Scientist: The target is the bacterial tRNA threonylcarbamoyladenosine biosynthesis protein TsaE: MKLIARSLDDTQLIAKEIASFIIQNQKFLVFYLEGNLGTGKTTLVRKILQNLGWNLPVKSPTFSILEEYNVGNLEIYHADLYRLNNPNDFEMLGFEPNFSKRGVLFIEWPQILRGFDKVTEVSISIQIQNKDRIFEFASEDKEFLSSINRINI

The starting nanobody is: QVQLVESGGGSVQAGGSLRLSCAASGSTSNIQAYGWFRQAPGKEREGVAALNKRLGTTYYADSVKGRFTVSLDNAKNTVYLQMNSLKPEDTALYYCAAFTASPLGGGRVRIRIYWGQGTQVTVSA

Colleague: Every structure and binding outcome here is a prediction, with no experimental measurement behind it.

Scientist: The first trial changes Y to F at position 34 in CDR1, counting sequentially along the chain. Is that a gain or a loss for binding?

Colleague: Seemingly neither; the prediction is a wash. The binder's Y34 only grazes target I112, and F34 has no lasting contact, so the hydroxyl appears dispensable. The starting design stays.

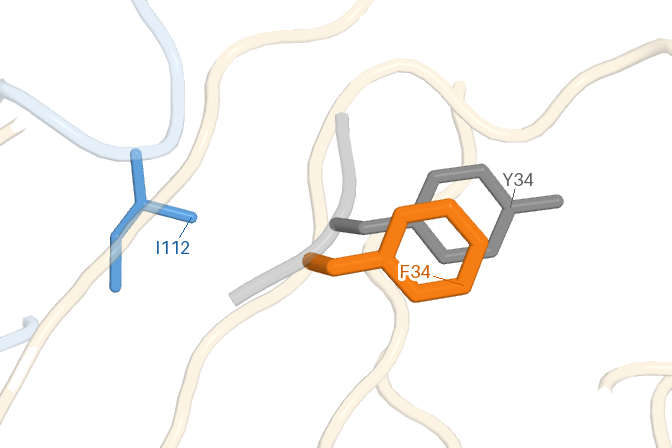
Y to F at position 34 near target I112, with the old side chain gray, the new one orange and the target blue. In every panel, a dashed line is a polar contact in that particular model; the discussion ignores those that don't recur across predictions.

Scientist: How would you classify L to K at position 104 together with G to N at position 107, both in CDR3?

Colleague: Detrimental to predicted affinity, so neither is kept. Lysine rests against target E96 as leucine does. Asparagine touches target S100 but loses glycine's backbone hydrogen bond with target F99, and binder G106 loses its bond to target N98. That suggests a disturbed loop, though the two changes aren't separated.

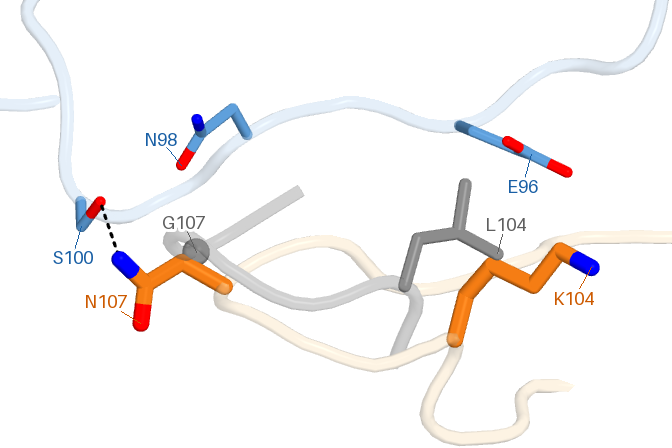
L to K at position 104 and G to N at position 107, with target E96, N98 and S100.

Scientist: Is binding worse or better with R to P at position 112, in CDR3?

Colleague: Far worse in the prediction, and the change is dropped. Binder R112 has no stable target contact, yet the proline variant can't be placed reliably on the target. Proline restricts the backbone and may distort neighboring I111, which pairs with the backbone of target F95.

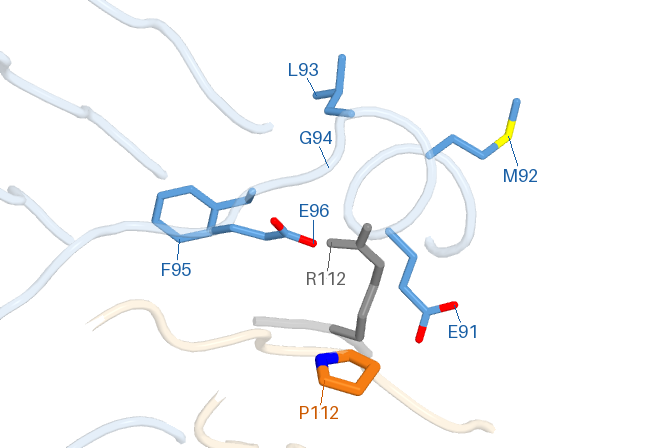
R to P at position 112, with target residues E91 through E96.

Scientist: With G to K at position 107 alone, does the binder become less sticky?

Colleague: Yes, it is predicted to be less sticky, so glycine stays. Lysine keeps the backbone bond with target F99 and adds packing against target F99 and S100, but binder G106 again loses its bond to target N98. Glycine may allow a loop shape worth more than the added contact.

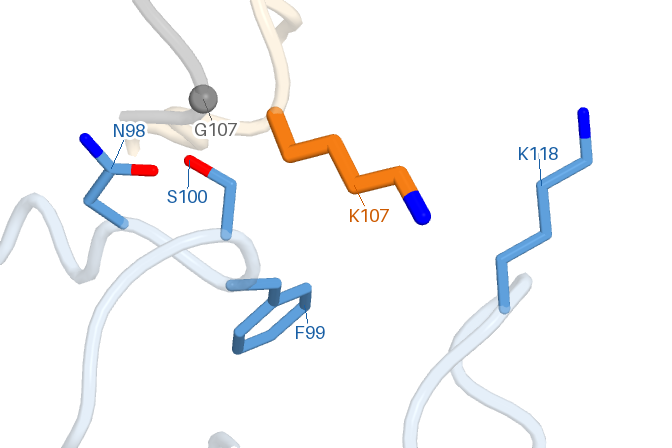
G to K at position 107, with target N98, F99 and S100.

Scientist: Is Y to D at position 59, in CDR2, a gain or a loss?

Colleague: A predicted gain, making this the best design so far. Tyrosine lies against target Q111; aspartate keeps that contact and adds a hydrogen bond to it. A short polar acceptor plausibly suits the glutamine amide better than a ring does. Binder framework residue E46 also comes against target Y82.

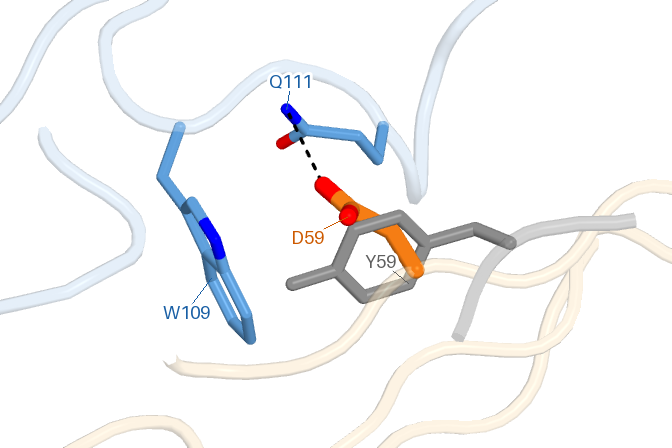
Y to D at position 59, with target W109 and Q111.

Scientist: With D59 carried forward, is I to L at position 111, in CDR3, enhancing, neutral or detrimental?

Colleague: Neutral for computed affinity, so isoleucine stays. Both residues pair with the backbone of target F95 and nestle against target F95, P97 and F116. This hydrophobic patch seems to accept either branching pattern at the same size.

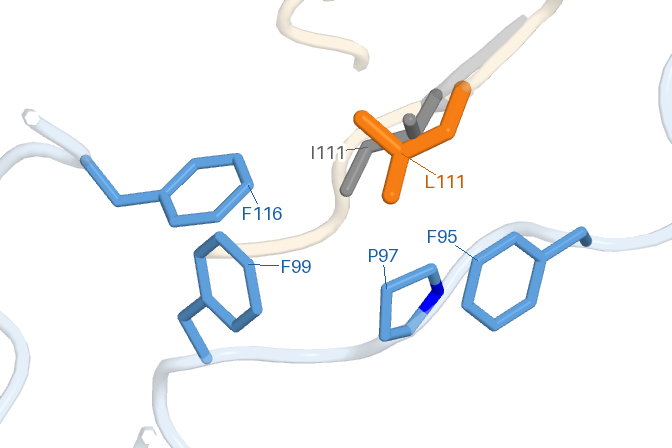
I to L at position 111, with target F95, P97, F99 and F116.

Scientist: Is binding worse or better with R to L at position 54, in CDR2, plus F to L at position 99, in CDR3?

Colleague: Worse, as modelled, and both are discarded. Binder R54 makes a salt bridge with target D117 and a hydrogen bond to the backbone of target G115. Leucine's side chain can make neither, and only brushes target R114 and G115. At binder position 99, leucine still meets target I112 and L113. The lost polar bonds are the likelier cause, but neither change is tested alone.

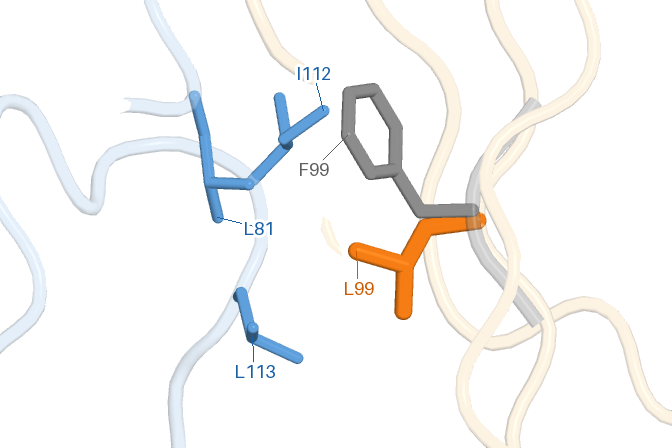
F to L at position 99, with target L81, I112 and L113.

Scientist: Does Q to L at position 32, in CDR1, make the binder less sticky?

Colleague: No, it is expected to be about equally sticky, and it isn't adopted. Glutamine hydrogen-bonds to the backbone of target L113 and R114, whereas leucine just skims L113. The contacts don't explain why losing those bonds costs so little.

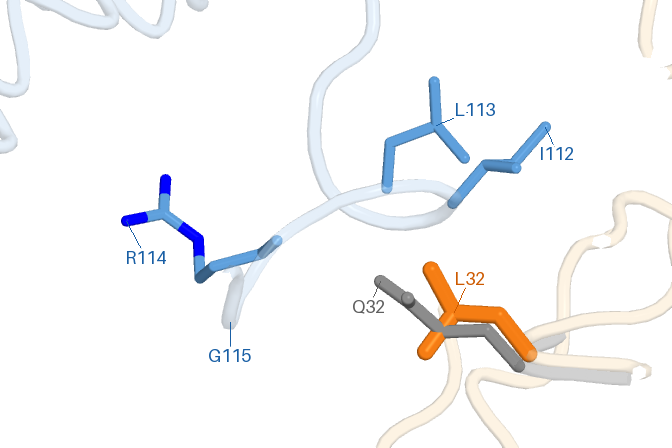
Q to L at position 32, with target residues I112 through G115.

Scientist: Do you see a gain or a loss from L to F at position 55, in CDR2?

Colleague: Neither, by prediction, so leucine remains. Both side chains lie against target R114 and G115. The larger ring finds no new partner, which may be why it brings no advantage.

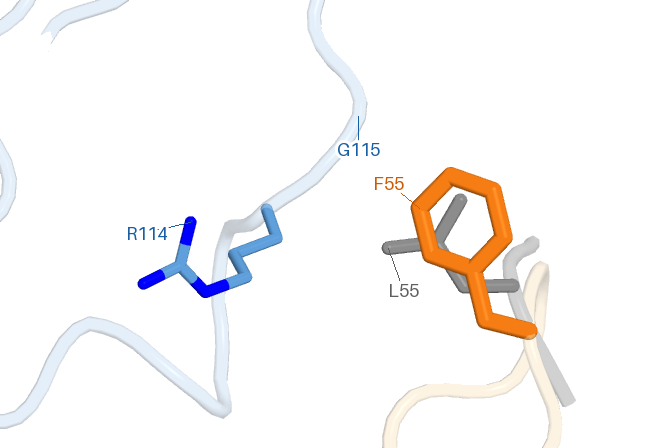
L to F at position 55, with target R114 and G115.

Scientist: How would you classify A to F at position 50, also in CDR2?

Colleague: Neutral for predicted affinity, and alanine stays. Alanine contacts target I112, and phenylalanine reaches target Q111 as well. However, binder D59 loses its hydrogen bond to that glutamine, so the added packing may simply replace another interaction.

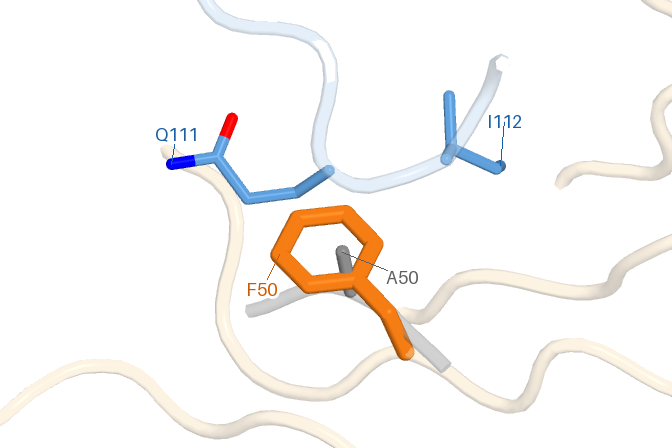
A to F at position 50, with target Q111 and I112.

Scientist: Is binding worse or better with I to W at position 111?

Colleague: Predicted binding is worse, so isoleucine is retained. Tryptophan keeps the backbone bond and the contacts with target F95, P97 and F116, and even reaches target L113, while binder R108 loses its packing against target E96. Since leucine is tolerated here, I infer that the bulky indole strains the loop's fit.

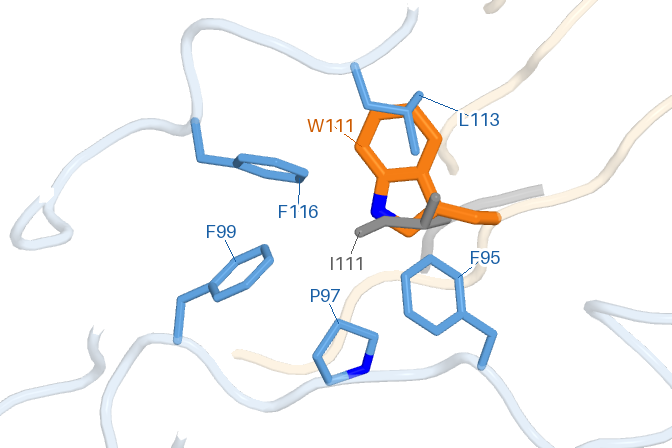
I to W at position 111, with target F95, P97, L113 and F116.

Scientist: With Q to R at position 32 and, in CDR3, V to M at position 109, does the binder become less sticky?

Colleague: No, it is predicted to be stickier, and both changes join the best design so far. Arginine trades glutamine's bonds to the backbone of target L113 and R114 for one to the backbone of target G115, and lies along target L113 and F116. Its long chain and polar tip can supply packing and hydrogen bonding together. Methionine keeps valine's backbone bond with target P97 but loses the contact with target F99. Neither change can be credited alone.

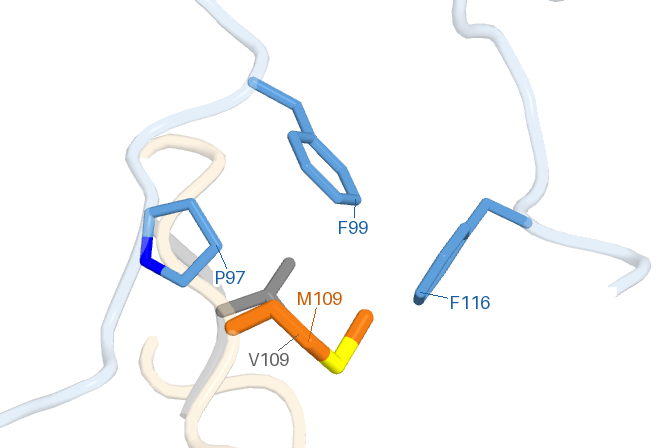
V to M at position 109, with target P97, F99 and F116.

Scientist: Is F to Y at position 99, combined with G to A at position 107, a gain or a loss?

Colleague: A large predicted loss, so neither is kept. Tyrosine retains the contact with target I112 and adds target L113. Alanine keeps the backbone bond with target F99 and gains packing there and at target S100, but binder G106 loses its bond to that serine. A hydroxyl among hydrophobic residues could be costly, as could a less flexible loop; this trial can't distinguish them.

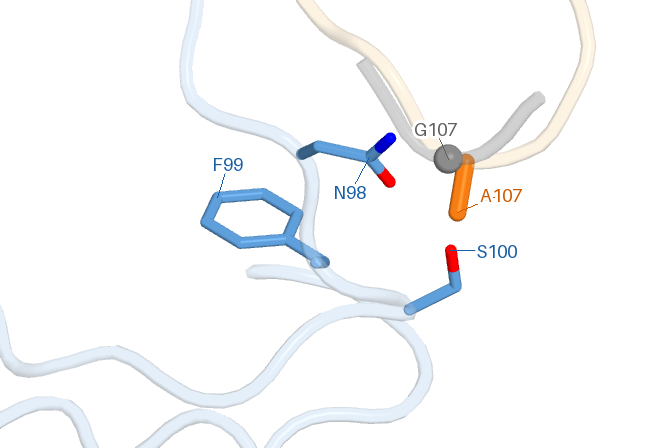
G to A at position 107, with target N98, F99 and S100.

Scientist: Is F to E at position 99 enhancing, neutral or detrimental?

Colleague: Strongly detrimental to modelled affinity, and phenylalanine stays. The binder docks differently: instead of meeting target I112, its residue 99 hydrogen-bonds to target W54 and touches target L56. Burying a charge in the original hydrophobic site is probably too costly.

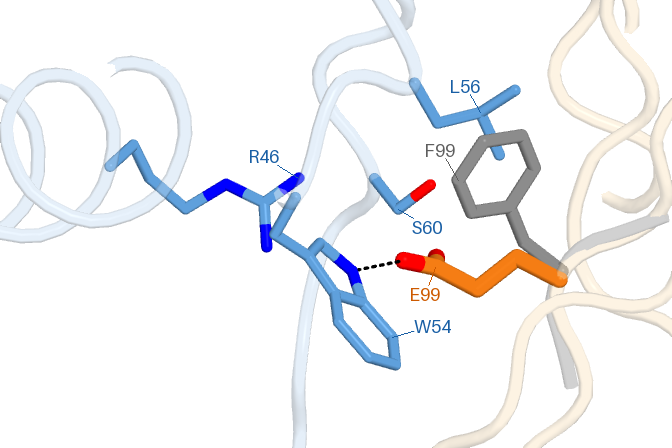
F to E at position 99, with the old binder laid onto the new pose near target R46, W54, L56 and S60.

Scientist: Is binding worse or better with A to G at position 33, in CDR1?

Colleague: Better, according to the prediction, and the change is kept. Alanine sits against target I112, which glycine hardly reaches. Meanwhile, binder F99 gains contacts with target L81 and L113, and binder T57 gains a hydrogen bond to target Q111, although binder N52 loses one to the backbone of target I112. Removing the methyl may let the surrounding residues settle more snugly.

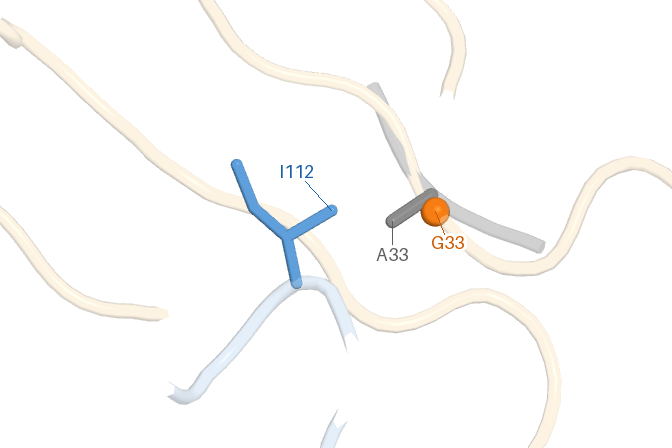
A to G at position 33, with target I112.

Scientist: Which design is best overall?

Colleague: The one combining Q to R at position 32, A to G at position 33, Y to D at position 59 and V to M at position 109. It is predicted to bind far better than the start, with a confidently modelled interface. In that complex, binder D59 hydrogen-bonds to target W109 while still touching target Q111, and binder M109 does reach target F99.

Its sequence is: QVQLVESGGGSVQAGGSLRLSCAASGSTSNIRGYGWFRQAPGKEREGVAALNKRLGTTDYADSVKGRFTVSLDNAKNTVYLQMNSLKPEDTALYYCAAFTASPLGGGRMRIRIYWGQGTQVTVSA

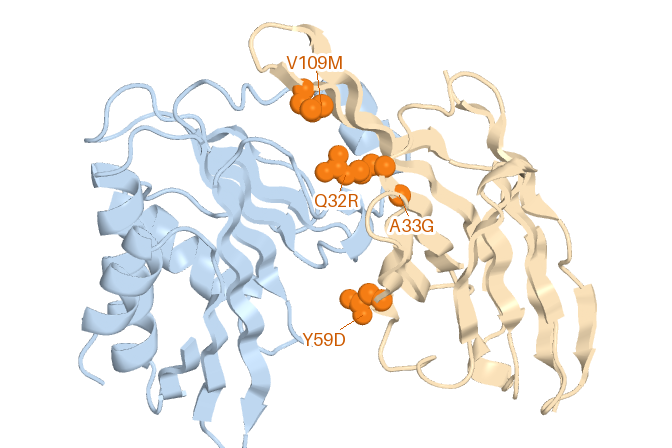
The whole final complex, with the target pale blue, the binder pale orange and the side chains that differ from the start as orange spheres.

Scientist: What does this target want from a binder?

Colleague: The predictions favor a CDR3 whose backbone at positions 107, 109 and 111 pairs with target F99, P97 and F95. They favor glycine at binder position 107, a medium aliphatic side chain at 111, and phenylalanine at 99 against target L81, L84, I112 and L113, with glycine at binder position 33.

Around that hydrophobic core they favor polar binder residues: aspartate at 59, arginine at 54 facing target D117, and arginine at 32, tested only alongside methionine at 109. Extra bulk at 50 or 55 brings no predicted benefit. They argue against proline at 112, tryptophan at 111, a negative charge at 99 and probably any side chain at 107, even when the change adds contacts.